# Sequence changes in a nanobody against a Segatella copri Sel1 repeat family protein

Target, a Sel1 repeat family protein from Segatella copri (possibly a single domain of it): MKKERETANKYRQQALEGDLMAMNNMGVCYAQGIGVVEDHVMAFQWYMKAAELGDIYACYNVAECYYQGDGVEQDFERALHWYLIAAEKGDVQSQVNAANAFYLGQGTKEDHVKAHQWWLKAAQGGHLQSHSPRI

Starting nanobody, numbered sequentially along the chain: QVQLVESGGGLVRTGGSLRLSCAASGSIFSYKSYKWYRQAPGLQREWIATIISSGNVVYASSVEGRFTGSRENEETVYLYLNNLEPEDTAVYYCEVRIRYEDDSYWGQGTQVTVSS

Predicted complex (target, then binder):
Amino acid sequence: MKKERETANKYRQQALEGDLMAMNNMGVCYAQGIGVVEDHVMAFQWYMKAAELGDIYACYNVAECYYQGDGVEQDFERALHWYLIAAEKGDVQSQVNAANAFYLGQGTKEDHVKAHQWWLKAAQGGHLQSHSPRI
Amino acid sequence: QVQLVESGGGLVRTGGSLRLSCAASGSIFSYKSYKWYRQAPGLQREWIATIISSGNVVYASSVEGRFTGSRENEETVYLYLNNLEPEDTAVYYCEVRIRYEDDSYWGQGTQVTVSS
């Protein structure tokens, strides 16, 4: 508890100073109850701040919040929007999730051509990272 | 029912490195987080890192920059311990929190001993 509070306080101060990674990490702290009371609405709000400023982890995390309905009403259209932002920035999991959404017509009109294009990009990105653990 | 097993501990000299593993027996469909803790003799267990399904890792300030957490898959996570000091001597534990349950599951721990 003490170490968790120290971590959350450090990230909060860094986030107030404009650190995008710290903003995303405040979201993680609220999502997991690290140094704060677990609060998925606060987690979403912190993720969104970081995502609007371009943090790739945060773009993926916002997409997941919309997809799962965590801290925000479930919305597959908005989930896909944020997956596509992260996917364009090279996030492989977001590329897979965007492809799946186009294949299934989830939050979008079904489009198997776009689905296969995104799956191909994800496969190429996965090959480039095959020599190290996924992060 | 999930059982966790930590491994990779041992005796190492100051400045050395170790990789700890936390492996689940059986399949985990969906988890909220894996957490790493440590407990030195006579002290309270302290949180050191949390790994979430996206691959994000957050750290206690005392280990940030020296320790690196990662996930391989839903059933296996790692903790890389670098630049070890005698103060890092402890039993290291992992915990998994399952998305559908309020309960968490713990391993029995792995001993890390850092000699001067």

All structures here were computed, and every verdict on binding came from prediction rather than measurement.

## Trial 1: T50V + N56I

With T50V + N56I in CDR2, the modelled interface deteriorated sharply. In the starting nanobody, Thr50 rested against target Ile34, while Asn56 hydrogen-bonded to target Asn24 and lay against target Tyr57. Both replacements removed polar groups, and the variant could not be placed reliably on the target. Losing the asparagine's hydrogen bond was a plausible cause, but the two changes could not be separated.

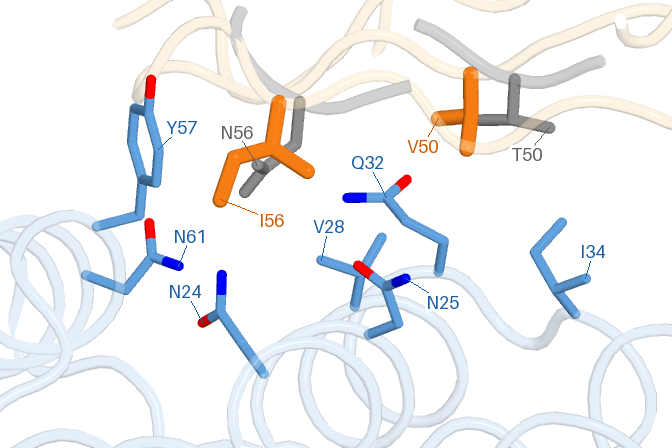
T50V + N56I near target Asn24, Ile34 and Tyr57, with old side chains in gray, new ones in orange and target residues in blue. The close-ups each come from a single predicted structure, whose polar contacts are dashed; the text counts only contacts that most of the models share.

## Trial 2: V57T

V57T gave a better predicted binder. Neither valine nor threonine at this CDR2 position kept a steady contact with the target, so contacts did not explain the gain. Threonine has a similar branched shape but carries a hydroxyl, which may have suited the local surroundings. This variant became the parent sequence.

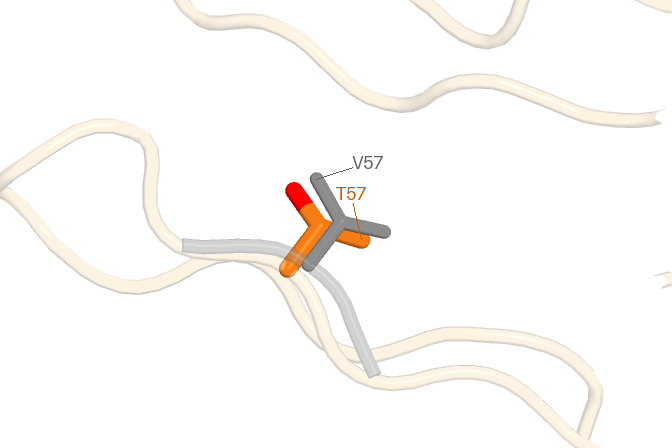
V57T, with no target residue close enough to be drawn.

## Trial 3: N56T

N56T made the nanobody a poorer predicted binder. Thr56 lay against target Val28, giving up the asparagine's hydrogen bond to target Asn24 and its contact with target Tyr57. A new hydrogen bond from binder Ser54 to target Asn61 did not make up the difference. Threonine is polar too, but its shorter, branched side chain probably could not stand in for an amide.

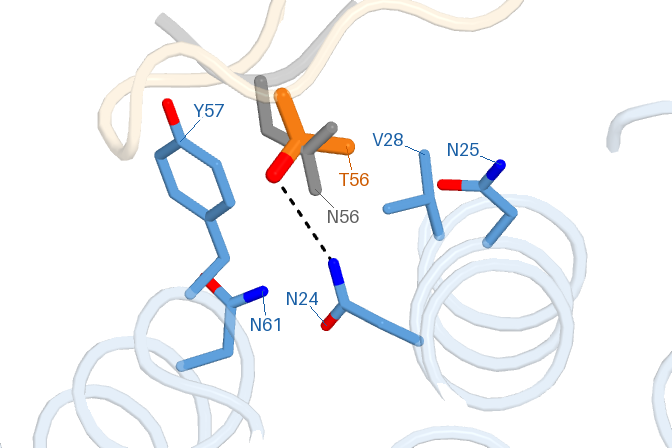
N56T beside target Asn24, Asn25, Val28, Tyr57 and Asn61.

## Trial 4: K32M

The modelled interface deteriorated with K32M. Lys32, in CDR1, had formed a salt bridge with Glu38 in a target loop and a backbone hydrogen bond to target Gln32. Methionine, long but uncharged, held no lasting contact. Binder Arg97 also lost its hydrogen bond to the backbone of target Gln32, although binder Arg99 settled against target Asp70. The positive charge facing the glutamate appeared to matter.

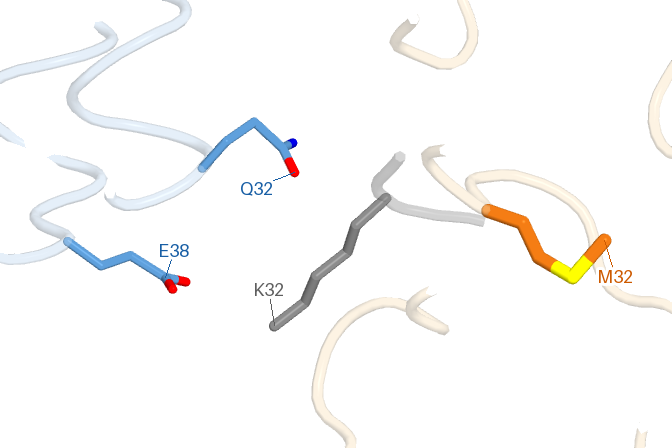
K32M with target Gln32 and Glu38.

## Trial 5: R99S

R99S produced a much poorer predicted binder. Arg99 had reached from CDR3 to lie along target Gln68 and form a salt bridge with target Asp70. Serine, short and neutral, kept neither contact. Binder Lys32 and Arg97 also lost hydrogen bonds to target Gln32, suggesting that the arginine helped steady the neighbouring interface as well.

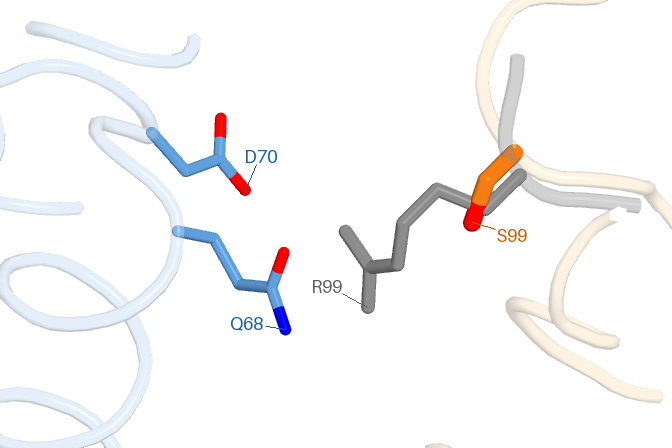
R99S with target Gln68 and Asp70.

## Trial 6: K32M + Y59W

The pair K32M + Y59W was a poorer predicted binder than the parent sequence. Met32 again lost the lysine's links to target Glu38 and Gln32, with the same shifts at binder Arg97 and Arg99. In CDR2, Trp59 kept the tyrosine's backbone hydrogen bond to target Thr7 and added one to target Tyr11. K32M alone had already been unfavorable, and the tryptophan did not rescue it.

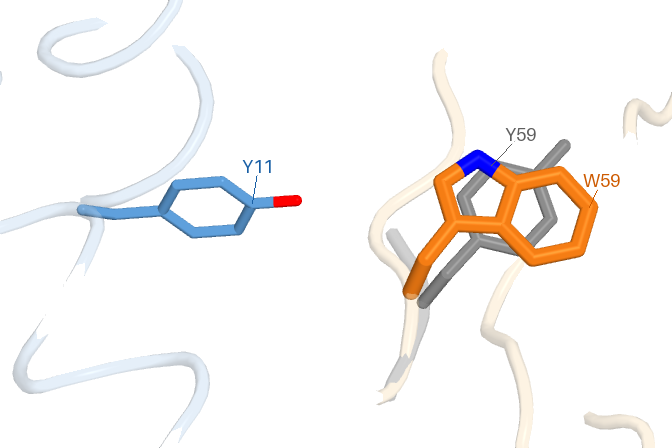
The Y59W change of this pair, near target Tyr11.

## Trial 7: S54G

The modelled interface improved with S54G. Ser54, in CDR2, had rested against target Tyr60, whereas glycine only grazed target Tyr57 and Tyr60. The gains came nearby: binder Ser53 formed a hydrogen bond to target Tyr60, and binder Asn56 formed one to target Asn61. Glycine's small size and backbone freedom may have let the loop settle more favorably against the target helices. S54G joined V57T in the parent sequence.

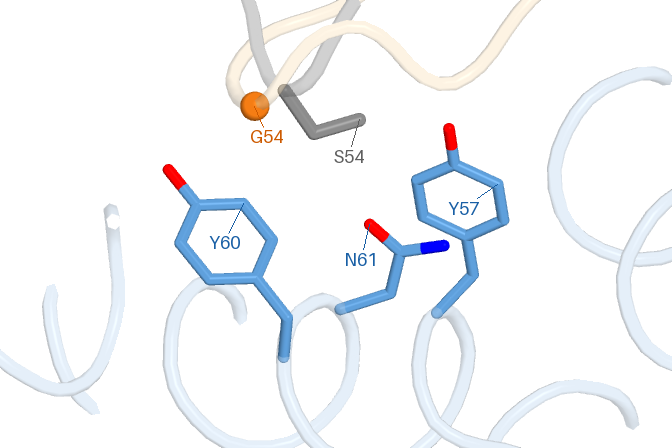
S54G near target Tyr57, Tyr60 and Asn61.

## Trial 8: Y59W

Tried alone on the new parent sequence, Y59W was a far poorer predicted binder. Tyr59 had hydrogen-bonded through its backbone to target Thr7, and with tryptophan no dependable binding arrangement emerged. Contacts did not explain this, since tryptophan has the same backbone and had kept that bond in trial 6. The larger ring may have been harder to accommodate in this sequence background.

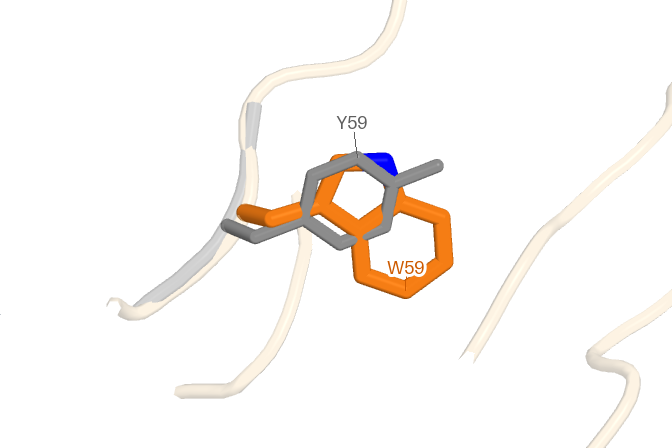
Y59W, with no target residue near enough to be shown.

## Trial 9: I52T + V58W

I52T + V58W caused the modelled interface to deteriorate severely, leaving the nanobody's position uncertain. In CDR2, Ile52 had sat against target Val28 and Gln32, and Val58 against target Tyr11, Asn25 and Val28. Threonine offered less nonpolar surface to this helical patch, and tryptophan was probably too bulky for the valine's place. Either change, or both, could have been responsible.

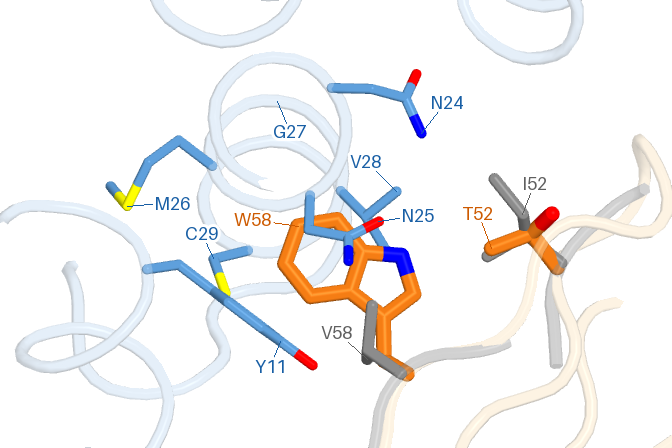
I52T + V58W laid onto the earlier design's pose, with target Tyr11, Asn24, Asn25 and Val28.

## Trial 10: N56T

Repeated with Gly54 in place, N56T gave a much poorer predicted binder. Asn56 now hydrogen-bonded to both Asn24 and Asn61 of the target while lying against its Tyr57. Threonine again offered only contact with target Val28. The penalty was larger than in trial 3, possibly because the asparagine had taken on a greater role.

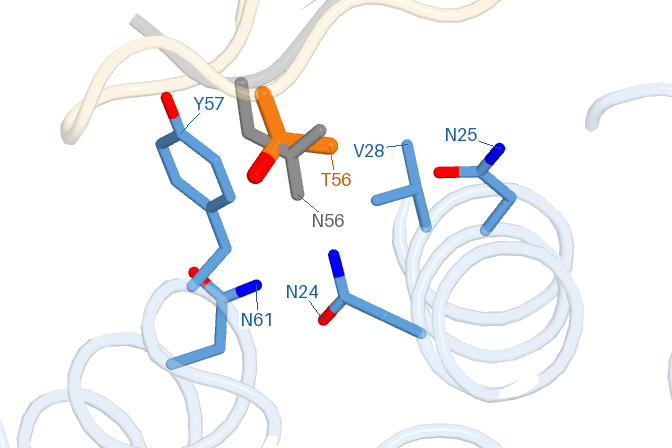
N56T among target Asn24, Val28, Tyr57 and Asn61.

## Trial 11: I52A + Y100G

The modelled interface deteriorated markedly under I52A + Y100G. Ala52 still touched target Val28 but no longer reached target Gln32, and Gly100 lost the tyrosine's faint CDR3 contact with target Gln68.

Elsewhere, binder Lys35, Asn56 and Ser61 gained hydrogen bonds to target Gln32, Asn25 and Glu6, respectively. Binder Lys32 and Ser53 lost theirs to target Gln32 and Tyr60, and binder Trp47 parted from target Lys3. Shrinking Ile52 may have unsettled the fit, though a more flexible CDR3 could also have contributed.

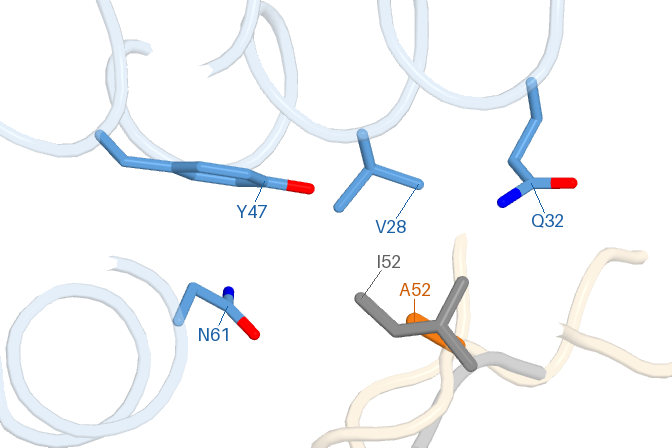
The I52A change of this pair, near target Val28, Gln32, Tyr47 and Asn61.

## Trial 12: S30R

S30R left the modelled interface about as good as before. Ser30, in CDR1, had only brushed target Gln68. Arginine reached further, forming a salt bridge with target Glu64, lying against target Tyr67 and hydrogen-bonding to target Tyr83. Binder Lys35 also gained a hydrogen bond to the backbone of target Gln32.

However, binder Lys32 and Arg71 lost hydrogen bonds to target Gln32 and Gln93, and binder Glu46 left target Lys3. Gains and losses apparently cancelled, and the parent sequence kept Ser30.

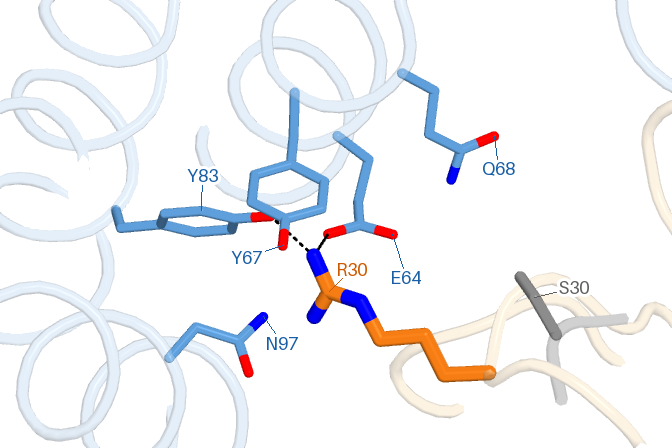
S30R with target Glu64, Tyr67, Gln68 and Tyr83.

## Trial 13: N56L

With N56L, the nanobody was a far poorer predicted binder, and its placement on the target was unresolved. Leucine resembles asparagine in size and branching but cannot make the side-chain hydrogen bonds to target Asn24 and Asn61. Together with the threonine results, this suggested that the site needed both the reach and the polarity of the amide.

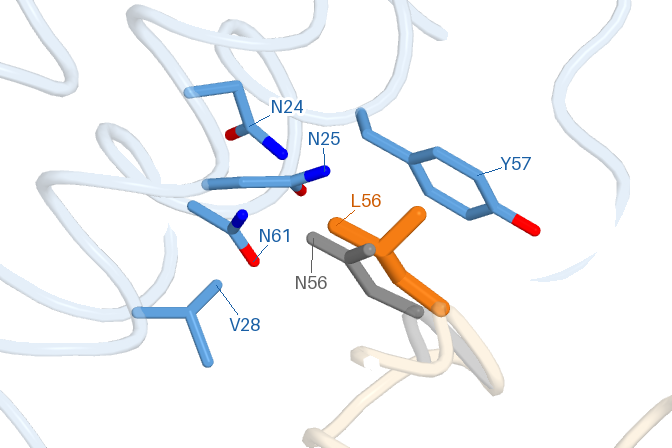
N56L laid onto the earlier design's pose, near target Asn24, Tyr57 and Asn61.

## Trial 14: Y59F + R99K

Combining Y59F + R99K yielded a poorer predicted binder. Phe59 preserved the backbone hydrogen bond to target Thr7. Lys99 kept the positive charge, yet lost the salt bridge with target Asp70 and only skimmed target Gln68. Binder Lys32 and Arg71 also lost hydrogen bonds to target Gln32 and Gln93. The contacts pointed toward a need for arginine's longer reach and broad guanidinium group, although neither change was tried alone.

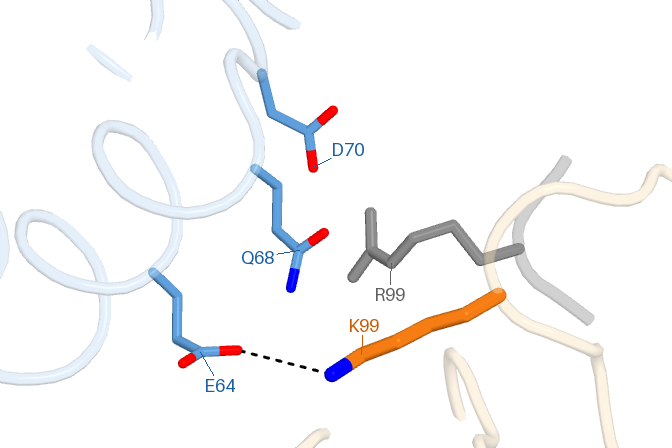
The R99K change of this pair, near target Glu64, Gln68 and Asp70.

## Trial 15: Y59S

Y59S made the modelled interface deteriorate badly, and no trustworthy complex was obtained. Serine could in principle have kept the backbone hydrogen bond to target Thr7, so that contact did not explain the result. Since the larger tryptophan had also fared poorly, a ring of about tyrosine's size may have been needed to support this stretch of the nanobody.

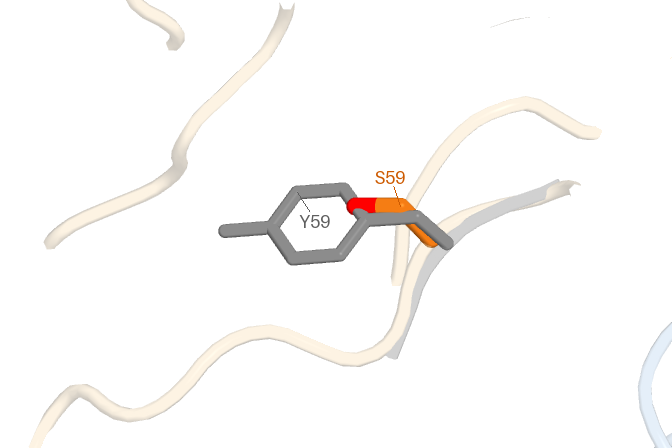
Y59S laid onto the earlier design's pose, with no target residue close enough to be drawn.

## Trial 16: S33G + Y34F

S33G + Y34F, both in CDR1, made a better predicted binder. Ser33 had hydrogen-bonded to target Gln32, and Gly33 did so through its backbone. Neither Tyr34 nor Phe34 had steady contact with the target. Binder Lys35 gained a hydrogen bond to the backbone of target Gln32, while binder Lys32 and Arg97 lost theirs to that residue and binder Arg71 lost its bond to target Gln93.

The loop may have fitted more comfortably around the glutamine, but the gain could not be assigned to either change. Both were carried into the parent sequence.

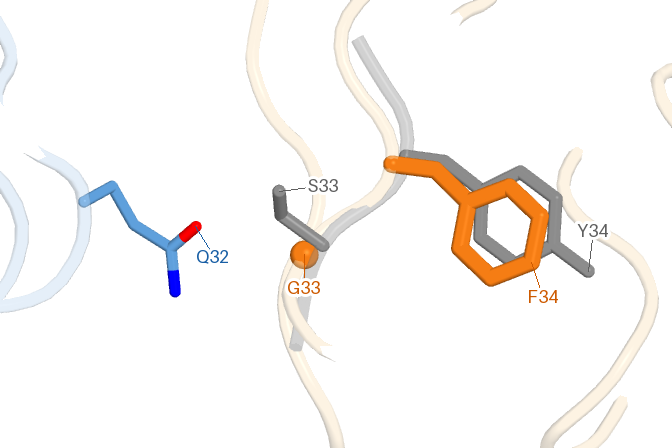
S33G + Y34F near target Gln32.

## Trial 17: V58A + R99I

A much poorer predicted binder resulted from V58A + R99I, with no well-defined position on the target. Alanine trimmed the side chain that had nestled among target Tyr11, Asn25 and Val28. Isoleucine removed the charge that had paired with target Asp70. R99S had already suggested that losing the arginine was costly, so the share due to V58A remained unknown.

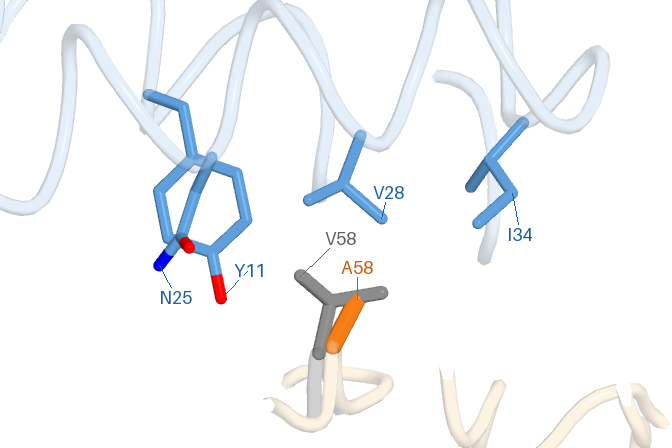
The V58A change of this pair, laid onto the earlier design's pose, near target Tyr11, Asn25, Val28 and Ile34.

## Trial 18: I52P

On introducing I52P, the modelled interface deteriorated greatly, and the nanobody could not be docked with any certainty. Ile52 had covered target Val28 and Gln32. Proline has less reach, restricts the backbone and lacks an amide hydrogen, so it may have distorted CDR2 as well as removing nonpolar contact.

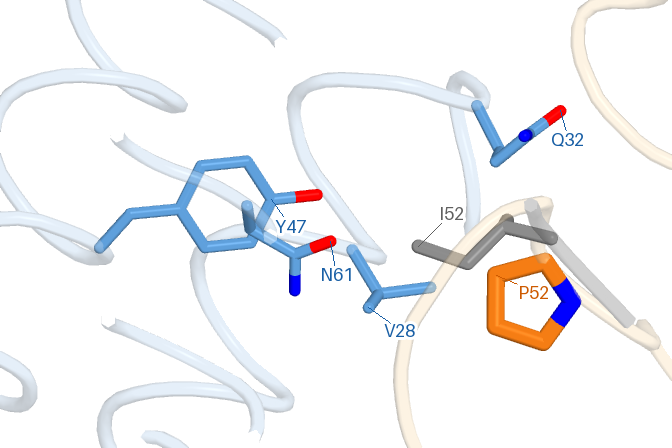
I52P near target Val28, Gln32, Tyr47 and Asn61.

## The final design

The best design came from trial 16 and carried S33G + Y34F + S54G + V57T. It was a far better predicted binder than the starting nanobody, and its interface was modelled with confidence.

Final sequence: QVQLVESGGGLVRTGGSLRLSCAASGSIFSYKGFKWYRQAPGLQREWIATIISGGNTVYASSVEGRFTGSRENEETVYLYLNNLEPEDTAVYYCEVRIRYEDDSYWGQGTQVTVSS

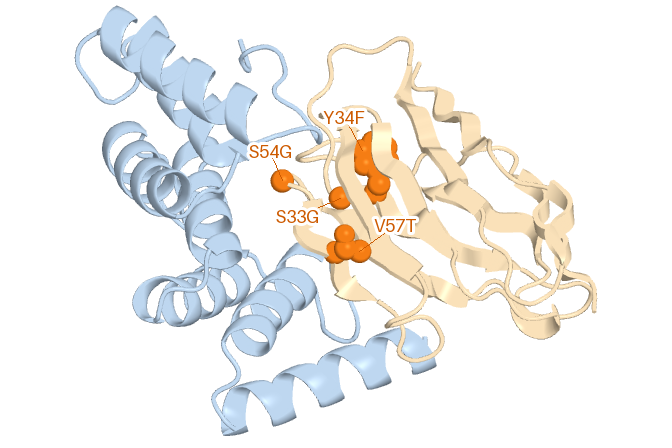
The whole final complex, with the target in pale blue, the binder in pale orange and the side chains that differ from the start as orange spheres.

## What this target wants from a binder

The predictions favored a compact, largely nonpolar CDR2 surface against the target's helices: binder Ile52 on target Val28 and Gln32, and binder Val58 among target Tyr11, Asn25 and Val28. Beside these, binder position 56 needed asparagine's amide to reach target Asn24 and Asn61, and binder Ser53 hydrogen-bonded to target Tyr60. Tyrosine was the preferred residue at binder position 59, whose backbone met target Thr7. Binder Trp47 and Thr50 covered target Ile34, and binder Glu64 paired with target Lys10, though none of these was changed alone.

The target's acidic loop residues called for long, positive side chains: binder Lys32 and Arg97 at target Glu38, and binder Arg99 at target Asp70.

The predicted gains came from modest changes around these contacts: Gly54, Thr57, and Gly33 together with Phe34. Adding contacts with Arg30 brought no net benefit. The predictions argued against replacing the binder's Asn56 or Arg99, neutralizing its Lys32, or putting proline at position 52 or serine or tryptophan at position 59. Smaller residues at 52 and resized ones at 58 also looked unfavorable, though that evidence came from paired changes.